# Two helices on CheW: a residue-by-residue account

The target is the chemotaxis protein CheW from Lactobacillaceae.

Target sequence: MGQYVVFKSHKQVFALPVEMVKRVIETEKFISLPEVPDYVLGVYEYQEQMLPIVDLSKRLYGELSPATLDSKVILAHWSERTMGIFVEEIVGIMSLTETDYEKELDRSSLKRPYISQFLKMGDEVVIELNLDYLFNSSQEEEIISSVDSITENSEKEENTDDAAEH

Starting binder: GKYEEVEEILRELAEDFRLIKQALLRRLRRLKNPKSRAKLAEFIKNFTEMFIYYVKEILKENGMSPDDSAELLEIVEEIINQ

In silico complex, binder last:
């Protein structure tokens, strides 16, 4: 049994282990990036770093999430960095377990790069995401390169030597 | 060639998905609560949609033509609905 942040996207219930989540934020405005995959909504500045924000529904189903008052962004660990995941709703933090039902599903040899496991929430099945496999290497490199380019430009424009105190 | 390599990959993925879908359908048949049955049915539908989108990405990443993609998708759908 583990603790999970449980959320919804495209009428599907997903989970991430709480230790993978840095913060949940409410934002509808991102800094747009040219020439990124269409599931990248933009970047968000967090602790002086630019983070890519990904629409989970667009990534997994090819359909943009509707933006509503329930929409949230989950900031989570990804590829030695941090990524934001735009989701339609946060259900809560819950203790979930892999059950005998899940063991039947896990016997499959299906390669599911973005699914870590199936969890049980009452009679419902919940998909635990594996963010490190949400993208292939080419997609990941494209996202990181775009974010690093924006970060470099911001650092060059904001470099100032201010040694004055008082 | 490339078509046959992609077809082999997709057949394997579709067979694995079919096994998962069968396990979920067996569970659905045993559930008696109508609300629980509706939620599991919705999960199966949405999970299948996610899988089909993943297949479409494989087709695109491997440069399959529209005609080849349609053929390979038809094969996948036939397998997963067995």
């Amino acid at each position: 049994m583990g603790q999970y942040v449980v959320f919804k996207s495209h009428k599907q219930v997903f989970a991430l282990p709480v230790e993978m989540v840095k913060r949940v934020i409410e934002t509808e405005k991102f800094i747009s990036l040219p020439e990124v995959p269409d599931y990248v909504l933009g970047v968000y500045e967090y602790q002086e770093q630019m983070l890519p924000i990904v629409d989970l529904s667009k990534r997994l189903y090819g359909e943009l999430s509707p933006a509503t008052l329930d929409s949230k962004v989950i900031l989570a660990h990804w590829s030695e960095r941090t990524m934001g995941i735009f989701v339609e709703e946060i259900v809560g933090i819950m203790s979930l377990t892999e059950t005998d039902y899940e063991k039947e599903l896990d016997r499959s040899s299906l390669k599911r790069p973005y699914i870590s496991q199936f969890l049980k929430m009452g009679d419902e099945v919940v998909i635990e995401l594996n963010l490190d496999y949400l993208f292939n290497s080419s997609q990941e490199e494209e996202i990181i390169s775009s974010v690093d380019s924006i970060t470099e430009n911001s650092e060059k424009e904001e470099n100032t030597d201010d040694a004055a105190e008082h | 060639g490339k078509y046959e390599e992609v077809e082999e990959i997709l057949r394997e993925l579709a067979e694995d998905f079919r096994l998962i879908k069968q396990a979920l359908l067996r569970r659905l048949r045993r559930l008696k609560n109508p609300k629980s049955r509706a939620k599991l049915a919705e999960f199966i539908k949405n999970f299948t949609e996610m899988f089909i989108y993943y297949v479409k990405e494989i087709l695109k990443e491997n440069g399959m033509s529209p005609d080849d993609s349609a053929e390979l998708l038809e094969i996948v759908e036939e397998i997963i609905n067995q």

Every structure here, and every change in binding, was predicted by computation rather than measured.

## D16 and the centre of helix 2

The first candidate carried D16Q. D16 sits on the binder's helix 1, where its side chain hydrogen-bonded to the target's S109 and rested against L110. Introduced into the working design, D16Q was predicted to produce no net change in binding, so the starting binder stayed in place. Q16 kept the contact with L110 but lost the hydrogen bond to S109. The likely reading is that this one polar contact, near the edge of the modelled interface, contributed little.

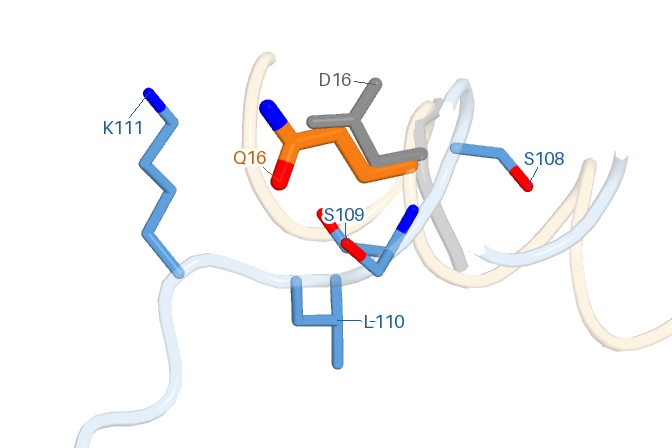
D16Q, with the old side chain in gray, the new one in orange and the target's S108, S109, L110 and K111 in blue. In every panel, a dashed line is a polar contact in that particular model; the text goes by what most predictions agree on, which may be fewer bonds.

The next candidate combined F43Y + N46L, both on helix 2. F43 lay against the target's Q12, F118, V125 and I127, while the N46 side chain hydrogen-bonded to the backbone of K11 and packed against Q12. The pair was predicted to be neutral for binding, and the working design did not change. Y43 stayed among Q12, V125 and I127, added V126, and placed a side-chain hydrogen bond on the backbone of I127, though it lost F118. L46 gave up its side-chain hydrogen bond and lay against K11 and Q12. Gains and losses may have offset each other, but the pair cannot show what either mutation did alone.

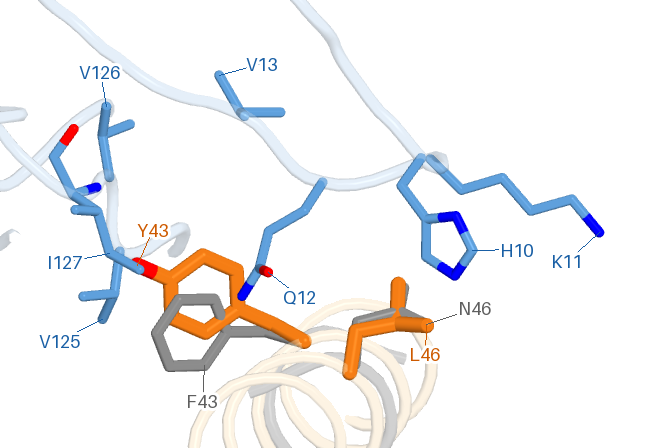
F43Y + N46L beside the target's H10, K11, Q12, V13, V125, V126 and I127.

F43Y returned in the third candidate, this time with M50R. M50, one helical turn or so further along helix 2 than N46, was buried among the target's F14, L60, Y61, Y114, I115 and I127. F43Y + M50R was predicted to yield a much looser binder, and it was dropped. The model could not settle the variant against the target with any confidence, so there are no new contacts to interpret. A plausible cause is the positive charge of R50, which would be costly to bury among so many hydrophobic and aromatic side chains. F43Y had been tolerated alongside N46L, which points suspicion toward M50R without proving it.

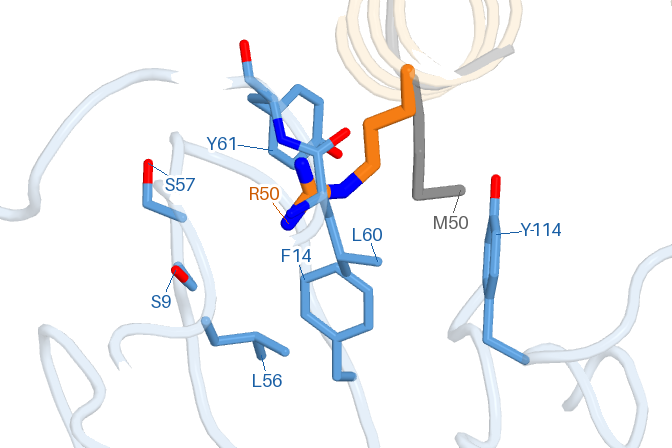
M50R laid onto the earlier design's pose, with the target's S9, F14, L56, S57, L60, Y61 and Y114.

## E61, F43 and E49 along helix 2

E61D came next. E61 lies toward the far end of helix 2, where its side chain hydrogen-bonded to the target's N136. With the mutation, the interface was predicted to be about as stable as before, and the working design was kept. D61 has the same charge on a shorter side chain, and it made only a faint contact with N136. The shorter reach probably explains the lost hydrogen bond, which seems to have mattered little here.

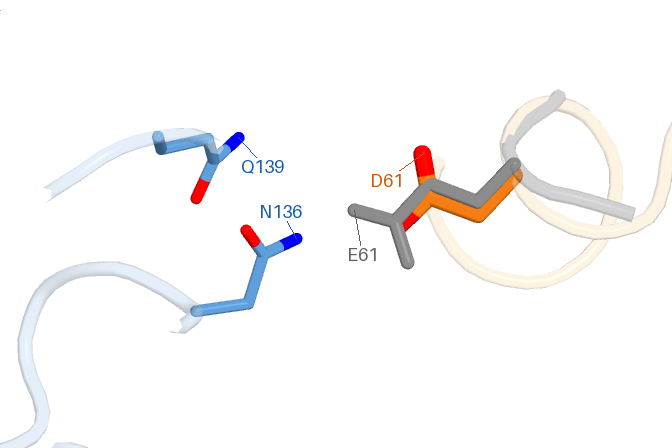
E61D facing the target's N136 and Q139.

The following candidate tested F43H at the position that had packed on Q12, F118, V125 and I127 of the target. Its predicted affinity was close to that of the working design, which remained unchanged. That is surprising from the contacts, because H43 only grazed Q12 and V125, and the binder's M50 lost its contact with F14. Elsewhere, the binder's E12 formed a salt bridge with the target's K111, and L13 also reached K111. These additions may have compensated for the smaller, more polar ring, but the contacts do not settle the matter.

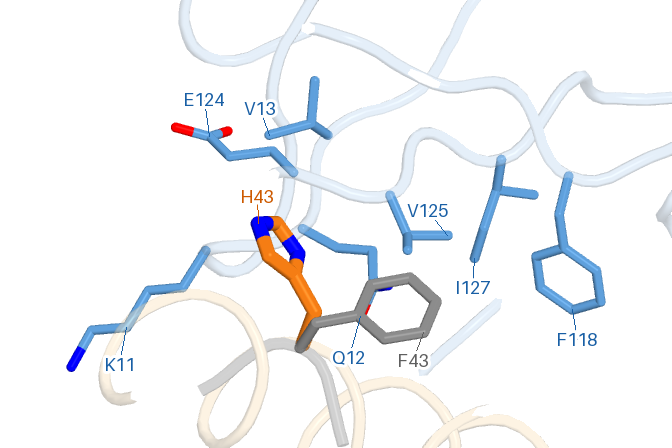
F43H among the target's K11, Q12, V13, F118, E124, V125 and I127.

L13I + E49Y paired a mutation on helix 1 with one on helix 2. L13 had no steady contact with the target, whereas E49 hydrogen-bonded to H10 and packed against Y61. The double variant was predicted to parallel the working design in binding, so neither mutation was carried forward. I13 made slight contact with K111. Y49 kept its place against Y61 but lost the hydrogen bond to H10. An aromatic side chain is a reasonable partner for the target's tyrosine, which may have balanced the lost polar contact, though the two mutations were not separated.

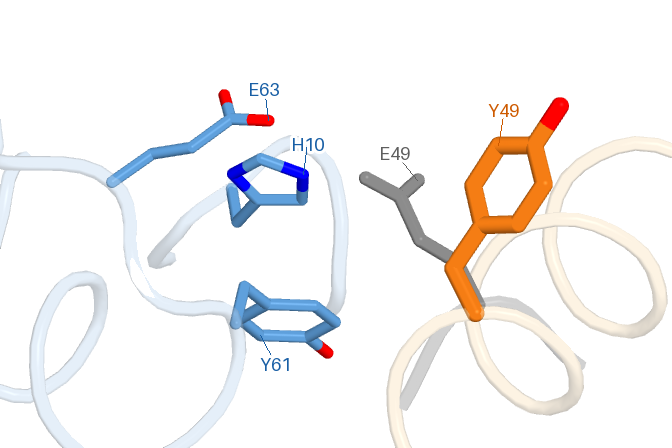
E49Y beside the target's H10, Y61 and E63.

## Helix 1 over L105 and L110, with E61 and Y53 opposite

The next candidate was A23I. A23 sits on helix 1, facing the target's helix that carries Y101, E104 and L105, and its small side chain touched only Y101, lightly. Introduced into the working design, A23I was predicted to produce a clear gain in binding, and it became the new working design. I23 packed against Y101, E104 and L105, while the neighbouring L19 picked up L110 and I20 picked up R112. Some contacts were lost, including F47's packing on I127. Since A23I was the only mutation, the predicted gain belongs to it, and the likely reason is the larger hydrophobic surface it offered L105 and its neighbours.

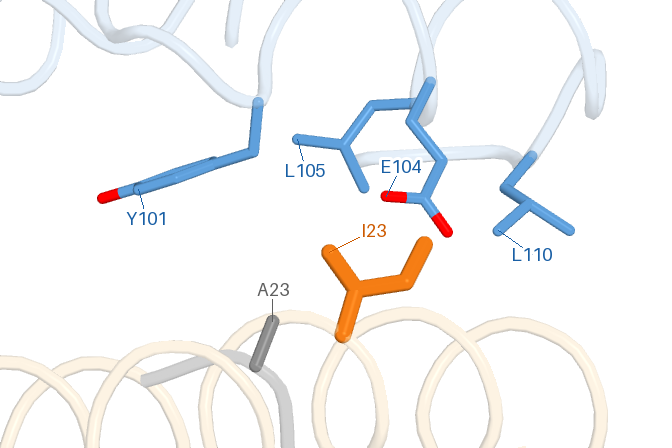
A23I against the target's Y101, E104, L105 and L110.

E61D was then tried again in this new background, where E61 hydrogen-bonded to both N136 and Q139 of the target. It was once more predicted to be neutral for binding, leaving the A23I design in place. D61 held on to N136 but lost Q139. As before, the shorter acid probably reached less far, with no visible cost.

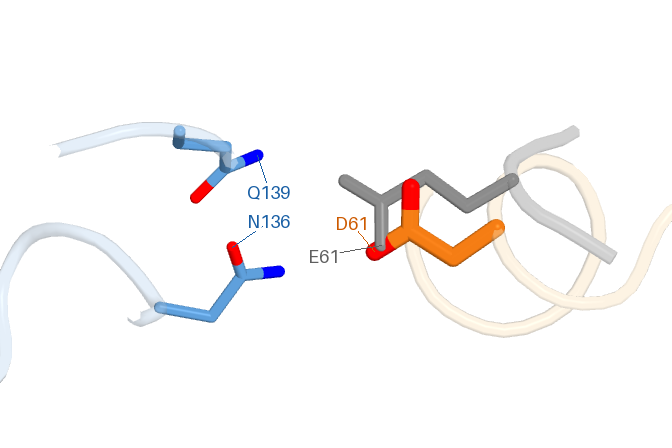
E61D in the A23I background, with the target's N136 and Q139.

I20A + Y53H touched both helices. I20, on helix 1, packed against the target's L105, L110, R112 and F118; Y53, on helix 2, lay over L60, Y61 and G62. The variant was predicted to bind about as tightly as the working design, which was retained. A20 kept only L110, as expected for so small a side chain. H53 stayed on L60, Y61 and G62 and added a side-chain hydrogen bond to the backbone of R59. That new bond may have helped to cover the loss at position 20, but the combination leaves the two effects tangled.

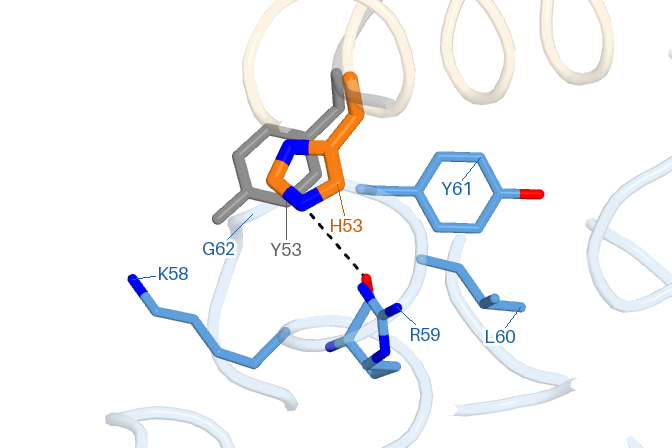
Y53H over the target's K58, R59, L60, Y61 and G62.

Next, L19Y enlarged a helix 1 residue whose only target contact was L110. The resulting interface was predicted to be about as stable as before, and L19 was kept. Y19 reached considerably more of the target, packing on L105, R107 and L110 and hydrogen-bonding to the backbone of E104. Those extra contacts brought no predicted benefit, and nothing in the model says why. A longer list of contacts is not, by itself, evidence of tighter binding.

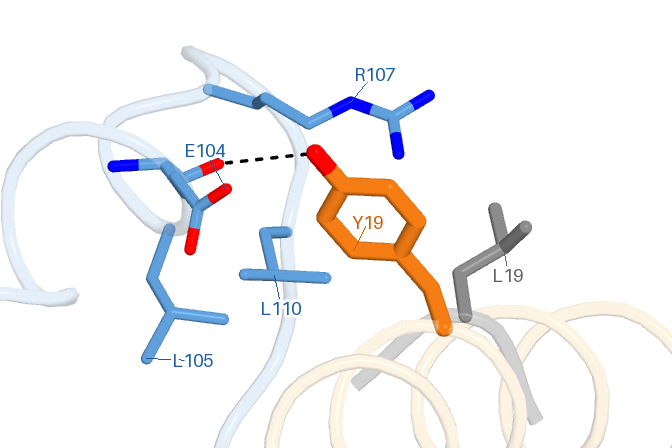
L19Y near the target's E104, L105, R107 and L110.

## Around H10, Y61 and Y114

E49R + E61R reversed two charges on helix 2. E49 hydrogen-bonded to the target's H10 and packed on Y61; E61 hydrogen-bonded to N136 and Q139. The variant's affinity was estimated to be close to that of the working design, which stood. R49 still lay against Y61 but lost H10, and R61 exchanged its two partners for a hydrogen bond to S138. Together, the two positions seem to tolerate either charge, perhaps because their partners here are polar rather than strongly charged.

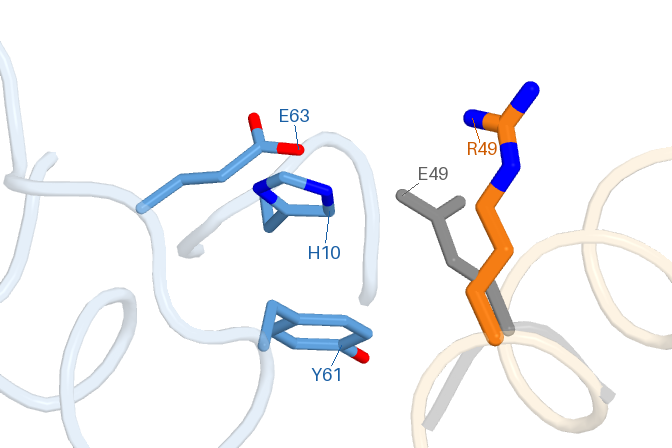
E49R beside the target's H10, Y61 and E63.

K39R + M50Q followed. K39, on helix 2, packed on the target's E124 and formed a salt bridge with it, while M50 packed on L60, Y61, Y114 and I115. This candidate was predicted to fall far short of the working design and was rejected. R39 preserved both contacts with E124. Q50 kept Y61 and Y114 and gained hydrogen bonds to R112 and Y114, but no longer packed on L60 or I115. The probable problem is a polar amide in a largely hydrophobic site, although K39R was not tested separately.

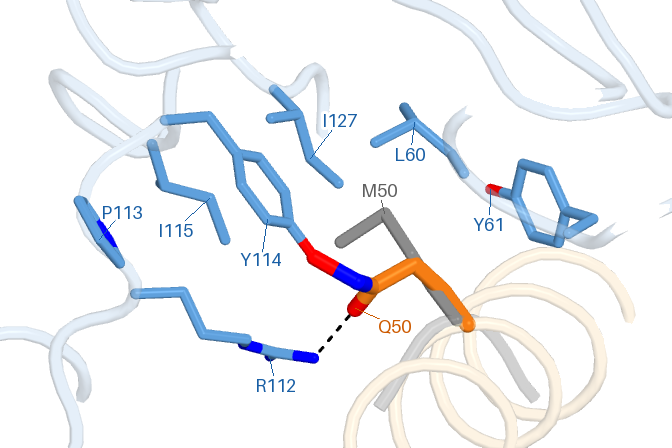
M50Q among the target's L60, Y61, R112, P113, Y114, I115 and I127.

F43W put the largest aromatic side chain at the position that packed on the target's Q12, F118, V125 and I127. Introduced into the working design, it was predicted to produce a large loss in binding, and F43 was restored. The contacts do not explain this: W43 kept all four partners and added a side-chain hydrogen bond to the backbone of V125. The extra bulk may fit poorly there, since the smaller rings of F43H and of F43Y beside N46L were both tolerated.

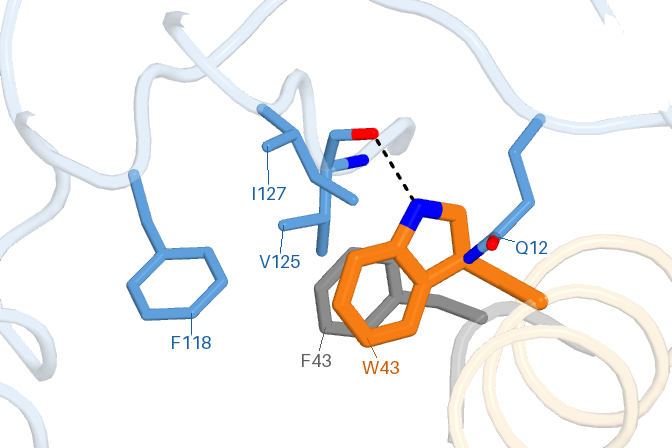
F43W with the target's Q12, F118, V125 and I127.

E49R + M50Q returned to two neighbouring positions on helix 2. E49 contacted H10 and Y61 of the target, and M50 contacted L60, Y61, Y114 and I115. The pair was predicted to be strongly detrimental to binding and was not kept. R49 formed a salt bridge with E63 and retained a hydrogen bond to H10. Q50 hydrogen-bonded to Q12, Y61 and Y114, yet again lost L60 and I115. New polar contacts apparently could not repay the lost hydrophobic packing. E49R had been tolerated beside E61R, so M50Q is the likelier source of the damage.

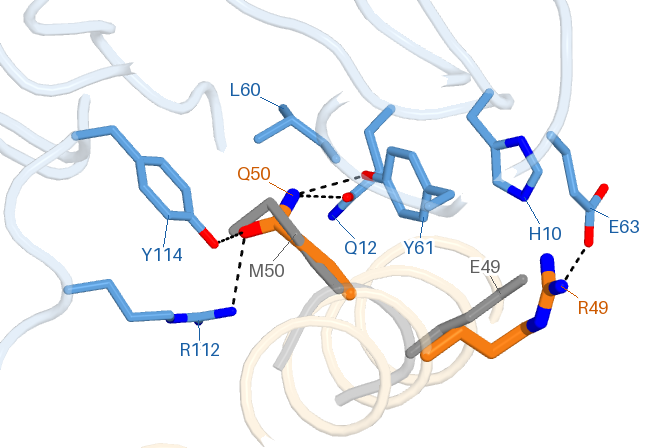
M50Q + E49R near the target's H10, Q12, L60, Y61, E63, R112 and Y114.

## L19, Y53 and the Y101 patch

L19E + Y53H placed an acid on helix 1 where L19 had packed on the target's L110, and revisited Y53 over L60, Y61 and G62. The modelled result was a binder equivalent to the working design, so nothing changed. E19 still lay against L110, and H53 repeated its earlier arrangement, with a side-chain hydrogen bond to the backbone of R59. Position 19 may be exposed enough to accept a charge, though the pairing with Y53H limits that reading.

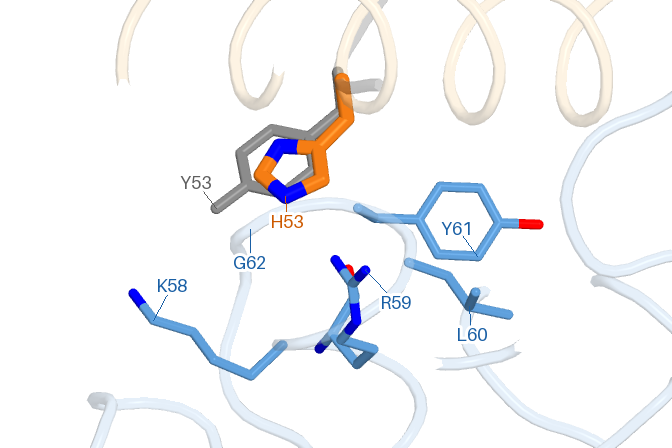
Y53H over the target's K58, R59, L60, Y61 and G62, in the candidate that also carried L19E.

R27Y + E57M changed one residue on each helix. R27, on helix 1, made slight contact with the target's D100 and Y101, while E57, on helix 2, formed a salt bridge with R59. The interface was predicted to be plainly more stable, and both mutations entered the working design. Y27 packed on D100 and Y101 and hydrogen-bonded to E104. M57 gave up the salt bridge for light contacts with Y39, R59 and Q139. The binder's N46 also shifted, reaching the backbone of H10 and the side chain of Y61. An aromatic ring beside the target's Y101 is a plausible source of the gain, but E57M came with it and the credit cannot be divided.

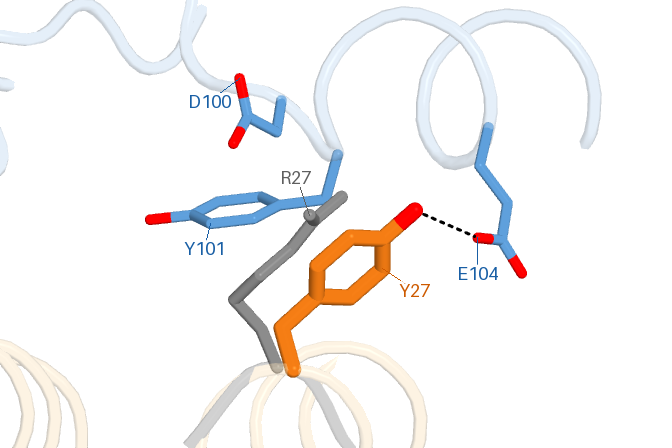
R27Y against the target's D100, Y101 and E104.

The last candidate, L19I, made a small change in shape at the residue packed on the target's L110. Its predicted affinity was close to that of the working design, and L19 stayed. I19 kept the same contact with L110, as might be expected from a side chain of equal size and similar polarity.

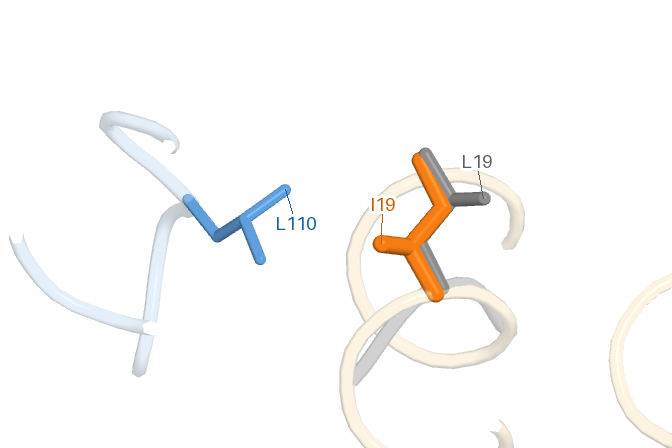
L19I beside the target's L110.

## The finished interface

The best design was therefore the one carrying A23I + R27Y + E57M, and it was predicted to bind far better than the starting binder.

Final binder: GKYEEVEEILRELAEDFRLIKQILLRYLRRLKNPKSRAKLAEFIKNFTEMFIYYVKMILKENGMSPDDSAELLEIVEEIINQ

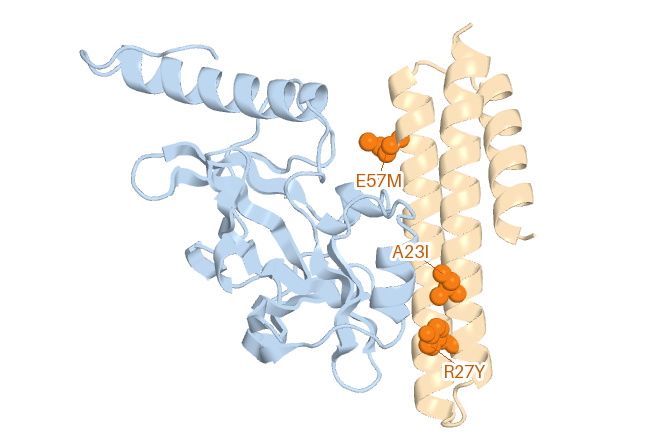
The whole final complex, with the target in pale blue, the binder in pale orange and the side chains that differ from the start as orange spheres.

## What CheW wants from a binder

The predictions favor a hydrophobic helix 1 facing the target's Y101, E104 and L105. Position 23 gives the clearest lesson: isoleucine was better than alanine on its own. At 27, a tyrosine that can stack its bulk on Y101 and hydrogen-bond to E104 looks promising, with the caveat that it was tested only alongside E57M.

On helix 2, position 50 should stay hydrophobic. Methionine suits the site formed by L60, Y61 and Y114, and all three candidates with arginine or glutamine there were predicted to be far worse, though each carried a second mutation. Position 43 favors a ring no larger than phenylalanine or tyrosine; tryptophan is best avoided.

Other positions leave more freedom. Position 19 accepted leucine, isoleucine and tyrosine, and glutamate in a pair. Position 61 accepted aspartate, and arginine in a pair. D16Q was neutral, as were the pairs that changed E49 without touching M50, and those that placed histidine at 53. These are better places to adjust other properties than to seek affinity. K39's salt bridge with E124 is sensible to keep, but its value was never isolated.

The main things to avoid are charge or polarity at 50 and excess bulk at 43. New hydrogen bonds did not rescue either M50Q candidate or F43W, so a contact gained should not be mistaken for binding gained.